# Shaping a minibinder for a B box-type domain-containing protein

A bulky tryptophan sits among leucines and glutamates on a helix of our target, a B box-type domain-containing protein from Agaricales. That helix and nearby loops face a 65-residue, three-helix minibinder.

Target: MTTSSILVNKFTFCTKHGDELCNLCSVDHRLTNNVQIEDELNNLEDVFEFGLEERQPINVYAHGAVAAISTEESYECEDHREIDCSQCFNWVHIIQQETQEVAELGSWLERRERWSAVGQFELYR

Starting binder: SLARLAKMASQVRQLLKEGVAGKVPPKDVLRPYEIMQRVRRTYGSPALSFSPEQRRLAAEVERMA

Predicted complex (target, then binder):
Amino acid sequence: MTTSSILVNKFTFCTKHGDELCNLCSVDHRLTNNVQIEDELNNLEDVFEFGLEERQPINVYAHGAVAAISTEESYECEDHREIDCSQCFNWVHIIQQETQEVAELGSWLERRERWSAVGQFELYR
Amino acid sequence: SLARLAKMASQVRQLLKEGVAGKVPPKDVLRPYEIMQRVRRTYGSPALSFSPEQRRLAAEVERMA
Repeated sequence: MTTSSILVNKFTFCTKHGDELCNLCSVDHRLTNNVQIEDELNNLEDVFEFGLEERQPINVYAHGAVAAISTEESYECEDHREIDCSQCFNWVHIIQQETQEVAELGSWLERRERWSAVGQFELYR
Repeated sequence: SLARLAKMASQVRQLLKEGVAGKVPPKDVLRPYEIMQRVRRTYGSPALSFSPEQRRLAAEVERMA
């Protein structure tokens, strides 16, 4: 069965679940969307600081996309009611930020665990 | 990498308990919780999910903020 897709601010997602990577729909739109990321970075001459292949997939509905009342097949953000909102759907920025947040959280949690273990060890020495 | 994310989710679940107990500032609980909820949406794994009780703890920490 062919899964329907939607385009929101140049990224493609499954229509039913809003997922970039959807196991239920058997699709992974990240390959197509990564080409769009690379095109935007090249146009801005930005340096890409993380691997696109390891980034987290996006769910567009979790970022507030809703079907626009006035037009079929278009999506607006729920916060500003703007089709293809450059603030809510700034995908390159969102990906960079989320990748950094997950890495920083992982480091923070690891340090917290190590400090707890060191304290226990020194208590019994 | 799912195993690594699952460990992080477990650590965040512990932070929820400590936050309600007043041992961790609310911001140090709620930010990690928010991040892991976004990650959970993508992977759909039970290992990354938060139970109704854990979601209740998060609401309690939110009221403390």

Every structure and binding outcome here is a prediction, with no experimental measurement behind it. Each step makes swaps in the current lead, the best binder so far.

## Step 1

Q: Binder Gly44, in a loop, has no steady target contact. Is predicted binding lower or higher after swapping glycine 44 to histidine?

A: Higher, so the swap stays. The ring rests against target Asn23, probably adding contact that glycine cannot offer.

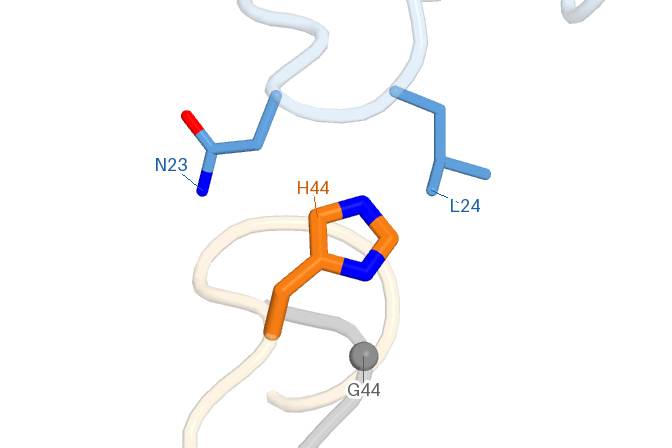
Glycine 44 to histidine near target Asn23 and Leu24, with the old side chain gray, the new one orange and target residues blue. These views use one predicted model apiece and draw its polar contacts as dashes; the text counts only contacts that most of the models share.

## Step 2

Q: On binder helix 2, Pro32 touches target Leu105 and Thr42 touches target Pro57; Arg55 and Glu62, on helix 3, lack steady contacts. Can a variant with proline 32 to alanine, threonine 42 to arginine, arginine 55 to glutamine and glutamate 62 to leucine out-bind the current lead?

A: Yes, it is predicted to, and all four carry forward. Ala32 keeps the Leu105 contact, and the helix 3 positions stay out of the interface. Arg42 touches target Pro57 and Ile58, hydrogen-bonds to His63 and the Pro57 backbone, and salt-bridges Glu98. Its reach may help, but no swap is isolated.

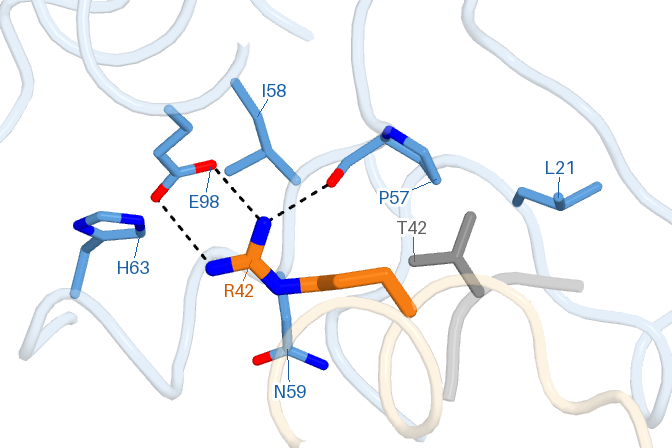
Threonine 42 to arginine among target Pro57, Ile58, His63 and Glu98.

## Step 3

Q: Binder Met8, on helix 1, nestles against target Val102, Leu105, Gly106 and Leu109. Does methionine 8 to glutamine weaken the predicted interaction?

A: Yes, greatly, leaving no reliable binding arrangement. A polar amide probably suits this greasy patch poorly.

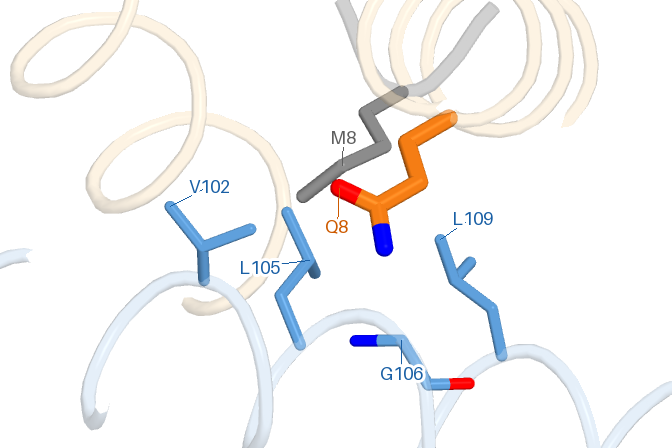
Methionine 8 to glutamine beside target Val102, Leu105, Gly106 and Leu109.

## Step 4

Q: On binder helix 1, Leu5 grazes target Val102, while Gln11 touches Leu109 and hydrogen-bonds to Glu113. On helix 2, Arg31 brushes target Glu101, and Arg38 engages Glu98 and Glu101. Do leucine 5 to tyrosine, glutamine 11 to alanine, arginine 31 to lysine and arginine 38 to asparagine compromise predicted recognition?

A: Yes, severely; the binder cannot be placed with confidence. Lost polar bonds may contribute, but the swaps cannot be separated here.

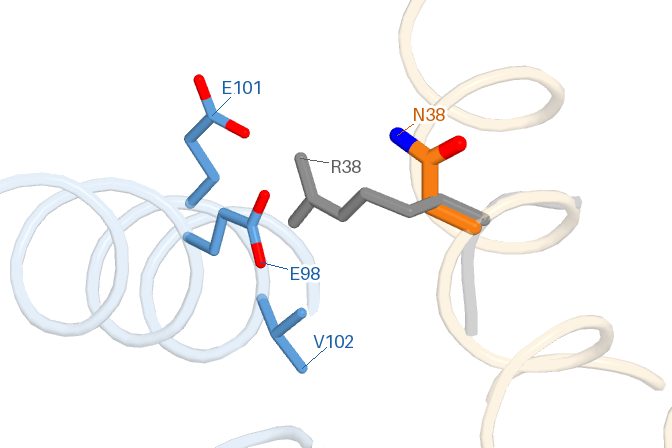
Arginine 38 to asparagine, overlaid on the earlier pose, near target Glu98, Glu101 and Val102.

## Step 5

Q: Binder Ala32 lies against target Leu105. We want predicted binding at least as good as the current lead's. Does alanine 32 to threonine clear that bar?

A: No, it falls far short, with no dependable pose. Proline and alanine both fit, so threonine's hydroxyl or branching may be the obstacle.

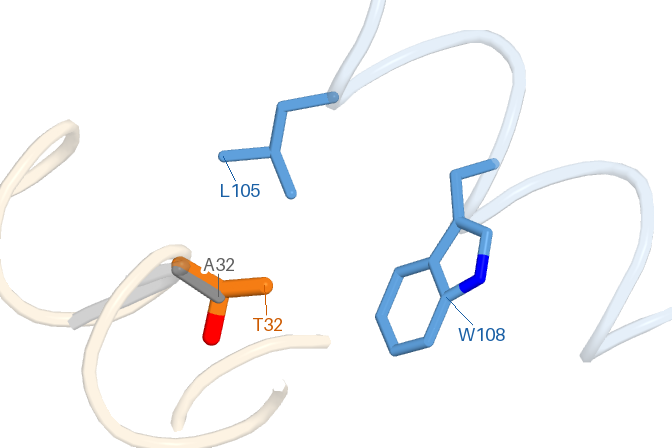
Alanine 32 to threonine, overlaid on the earlier pose, near target Leu105 and Trp108.

## Step 6

Q: Binder Leu5 grazes target Val102, and Lys7, also on helix 1, salt-bridges Glu113. On helix 2, Ile35 touches target Val102 and Leu105, and Arg38 engages Glu98 and Glu101. Are leucine 5 to tyrosine, lysine 7 to isoleucine, isoleucine 35 to leucine and arginine 38 to proline harmful or helpful to the modelled complex?

A: Very harmful; its geometry becomes uncertain. Positive charges disappear and proline may distort helix 2, though no single swap can be blamed.

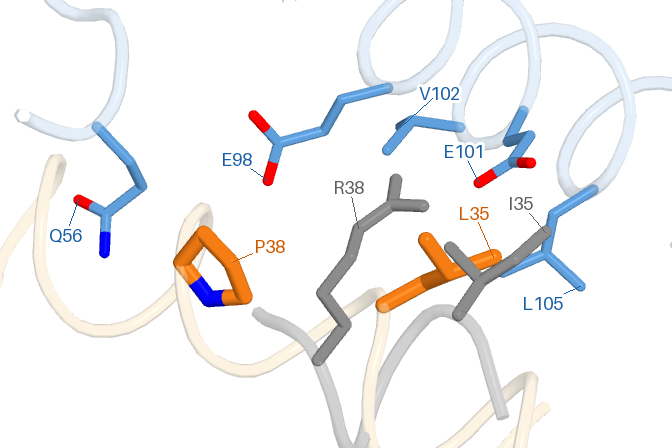
Isoleucine 35 to leucine and arginine 38 to proline near target Glu98, Glu101, Val102 and Leu105.

## Step 7

Q: Binder Ile35 covers target Val102 and Leu105. Is predicted binding lower or higher after isoleucine 35 to glutamate?

A: Much lower, and no trustworthy arrangement emerges. A negative charge is probably costly against hydrocarbon and close to target Glu101.

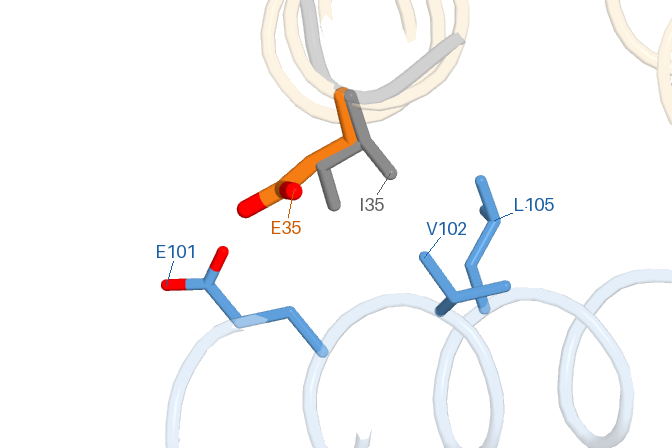
Isoleucine 35 to glutamate, overlaid on the earlier pose, near target Glu101, Val102 and Leu105.

## Step 8

Q: Binder Met8 spans target Val102, Leu105, Gly106 and Leu109. Can methionine 8 to isoleucine out-bind the current lead?

A: No, it is predicted to fall far short. Ile8 reaches only Leu105 and Gly106, binder Lys7 loses its salt bridge, and Arg42 loosens. Taken with glutamine's result, this suggests the patch needs length as well as hydrophobicity.

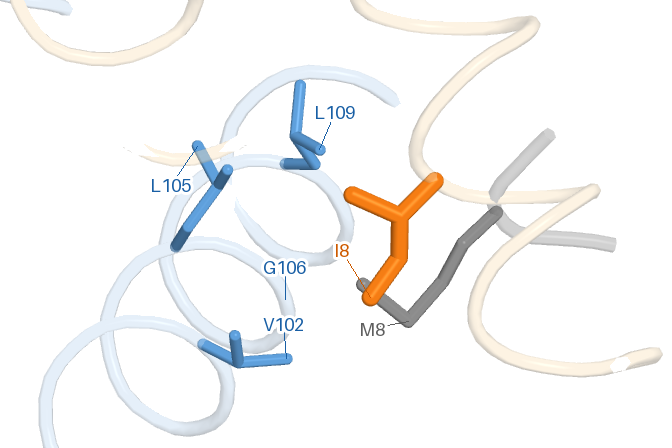
Methionine 8 to isoleucine beside target Val102, Leu105, Gly106 and Leu109.

## Step 9

Q: In the current lead, His44 hydrogen-bonds to target Asp19 and the Leu21 backbone. Does histidine 44 to glutamine weaken the predicted interaction?

A: Yes, it weakens it. Gln44 merely skims target Asn23, and binder Arg38 and Arg42 lose their hydrogen bonds to the target's backbone. The rigid ring may position its polar atoms better than a flexible amide does.

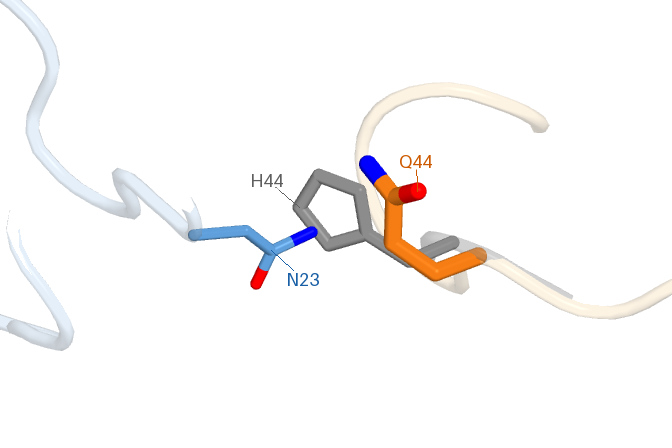
Histidine 44 to glutamine near target Asn23, with the old binder overlaid on the new pose.

## Step 10

Q: Binder Asp28, on helix 2, leans on target Trp108. Does aspartate 28 to leucine compromise predicted recognition?

A: Yes, severely. Leu28 hardly meets the ring, the binder shifts, and its Arg38 and Arg42 lose hydrogen bonds. Extra hydrophobicity is apparently no advantage here.

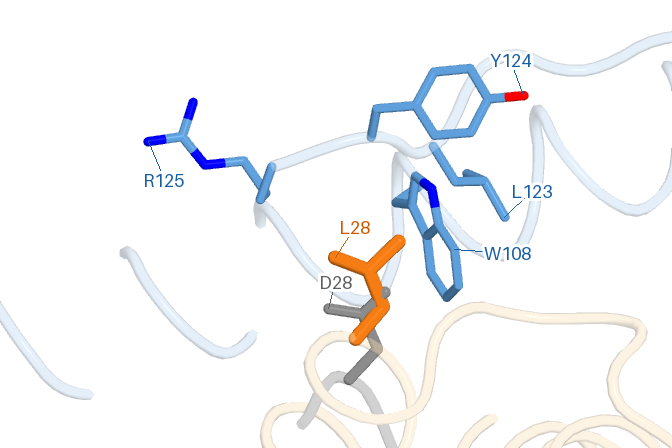
Aspartate 28 to leucine near target Trp108, Leu123, Tyr124 and Arg125.

## Step 11

Q: Binder Lys7 and Gln11 bond to target Glu113, Met8 covers the patch around Leu105, and His44 bonds to Asp19 and Leu21. With lysine 7 to arginine, methionine 8 to isoleucine, glutamine 11 to tyrosine and histidine 44 to serine, does predicted binding at least match the current lead's?

A: No, it falls far short, without a credible pose. Ile8 is already costly alone, so the other swaps cannot be judged.

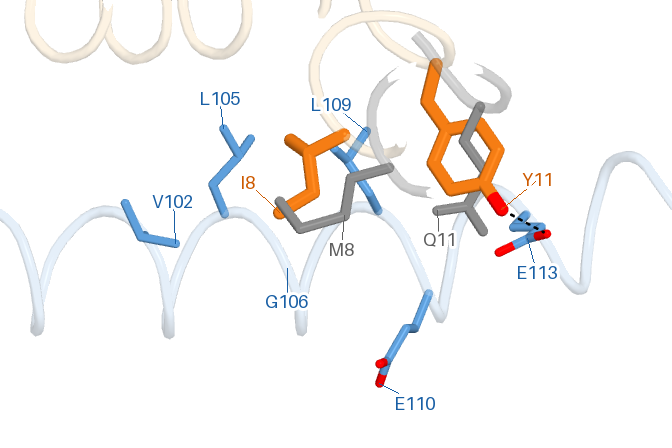
Methionine 8 to isoleucine and glutamine 11 to tyrosine near target Leu105, Leu109 and Glu113.

## Step 12

Q: Binder Arg38 touches target Glu98, hydrogen-bonds to its backbone and salt-bridges Glu101. Is arginine 38 to asparagine, alone, harmful or helpful to the modelled complex?

A: Very harmful. Asn38 holds no steady contact, the binder moves, and its Arg42 and Tyr43 lose contacts. Asparagine seems too short, and lacks the charge, to engage these glutamates.

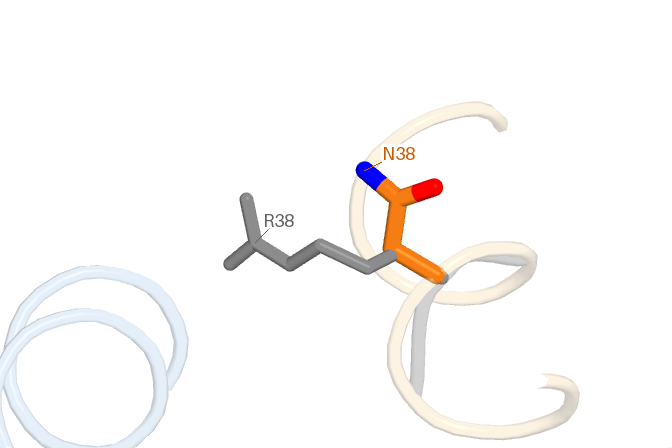
Arginine 38 to asparagine, with the old binder overlaid on the new pose and no target residue close enough to draw.

## Step 13

Q: Binder Glu34, on helix 2, has no steady target contact. Is predicted binding lower or higher after glutamate 34 to arginine?

A: Higher, and the swap stays. Arg34 only brushes target Glu101, but binder Arg31 gains a salt bridge to Glu104, Arg38 gains one to Glu98, and Ile35 reaches Glu101. Arg42 loses its bond to target His63. Reversing the charge probably eases repulsion from this acidic surface.

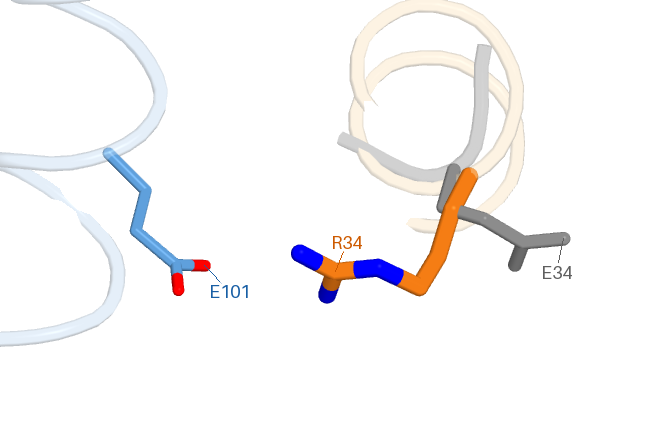
Glutamate 34 to arginine near target Glu101.

## Step 14

Q: Binder Asp28 still rests on target Trp108. Can aspartate 28 to alanine out-bind the current lead?

A: No, it is predicted to fall far short. Ala28 still touches Trp108, but despite new contacts elsewhere, binder Arg38 loses its Glu98 salt bridge and His44 its Asp19 bond. The local contacts do not explain why.

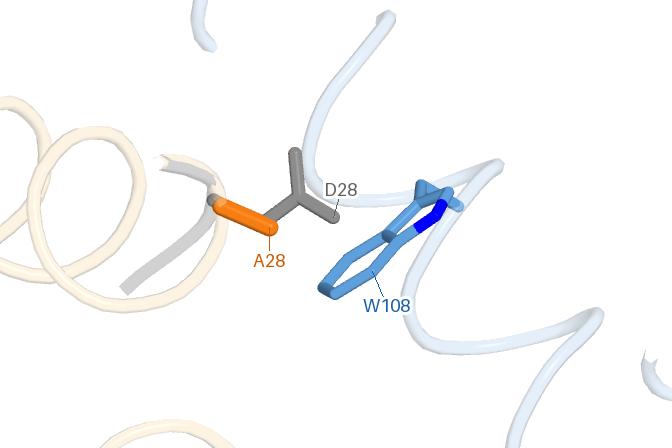
Aspartate 28 to alanine beside target Trp108.

## Step 15

Q: Binder Leu15, on helix 1, touches target Trp108, Leu109 and Arg112. On helix 2, Asp28 meets target Trp108, Val39 grazes Gln56 and Val102, and Arg42 engages Glu98 and the Pro57 loop. Do leucine 15 to alanine, aspartate 28 to glutamate, valine 39 to tyrosine and arginine 42 to lysine weaken the predicted interaction?

A: Yes, greatly, and the binder shifts. Tyr39 gains target Glu98, Glu101 and Val102, and Glu28 keeps Trp108. However, Ala15 retains only Trp108, and Lys42 only the Glu98 salt bridge. The losses may outweigh the gains, though no swap is isolated.

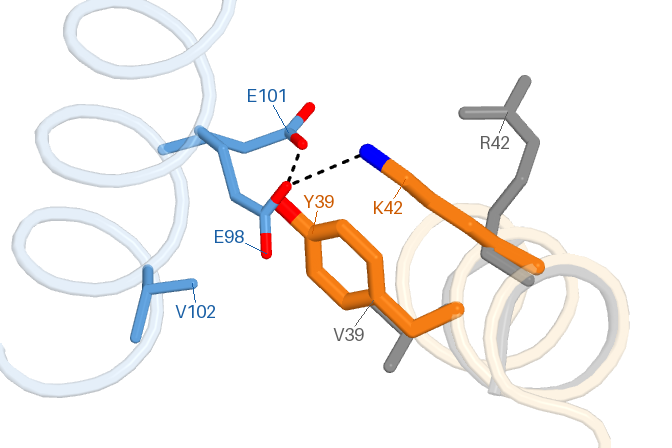
Arginine 42 to lysine and valine 39 to tyrosine near target Glu98, Glu101 and Val102, with the old binder overlaid on the new pose.

## Step 16

Q: Binder Met36, on helix 2, touches target Leu105. Does methionine 36 to phenylalanine compromise predicted recognition?

A: Yes, severely, leaving the binder's placement unresolved. A rigid ring may crowd a space that flexible methionine fits.

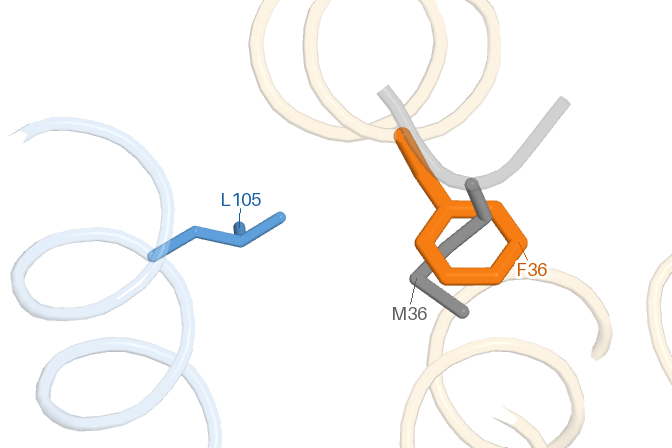
Methionine 36 to phenylalanine beside target Leu105.

## What this target wants

The best design comes from step 13 and carries Ala32, Arg34, Arg42, His44, Gln55 and Leu62. Its interface is confidently modelled, and its predicted binding is far better than the starting binder's.

Final binder: SLARLAKMASQVRQLLKEGVAGKVPPKDVLRAYRIMQRVRRRYHSPALSFSPEQQRLAAEVLRMA

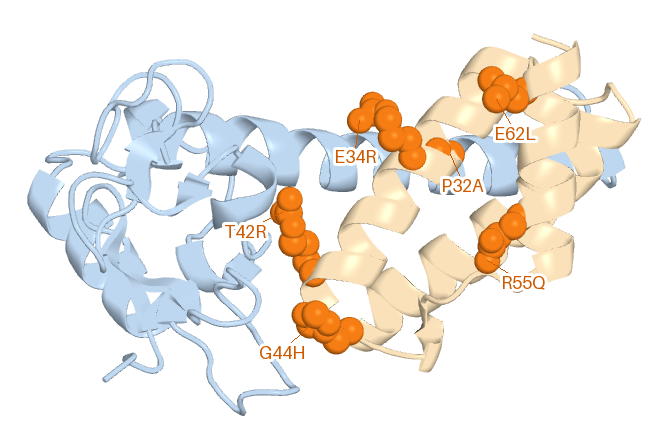
The final complex, with the target pale blue, the binder pale orange and side chains that differ from the start as orange spheres.

The predictions favor a closely fitted hydrophobic center around target Leu105: long, flexible methionines at binder positions 8 and 36, isoleucine at 35 and a small nonpolar residue at 32. Beside target Trp108, they favor aspartate at 28. Binder Leu15 also covers that ring, though it is never tested alone.

Around this center, they favor positive charge facing target Glu98, Glu101 and Glu104, particularly binder Arg34 and Arg38, joined by Arg31 and Arg42. Binder Tyr43 and His44 hold the target's loop from Asp19 to Asn23. At the other end, binder Lys7 and Gln11 meet target Glu113, and binder Glu18 pairs with Arg112.

The predictions disfavor polar groups or extra bulk in the center, shorter side chains at 8 or 38, leucine or alanine at 28, and negative charge beside the target's glutamates.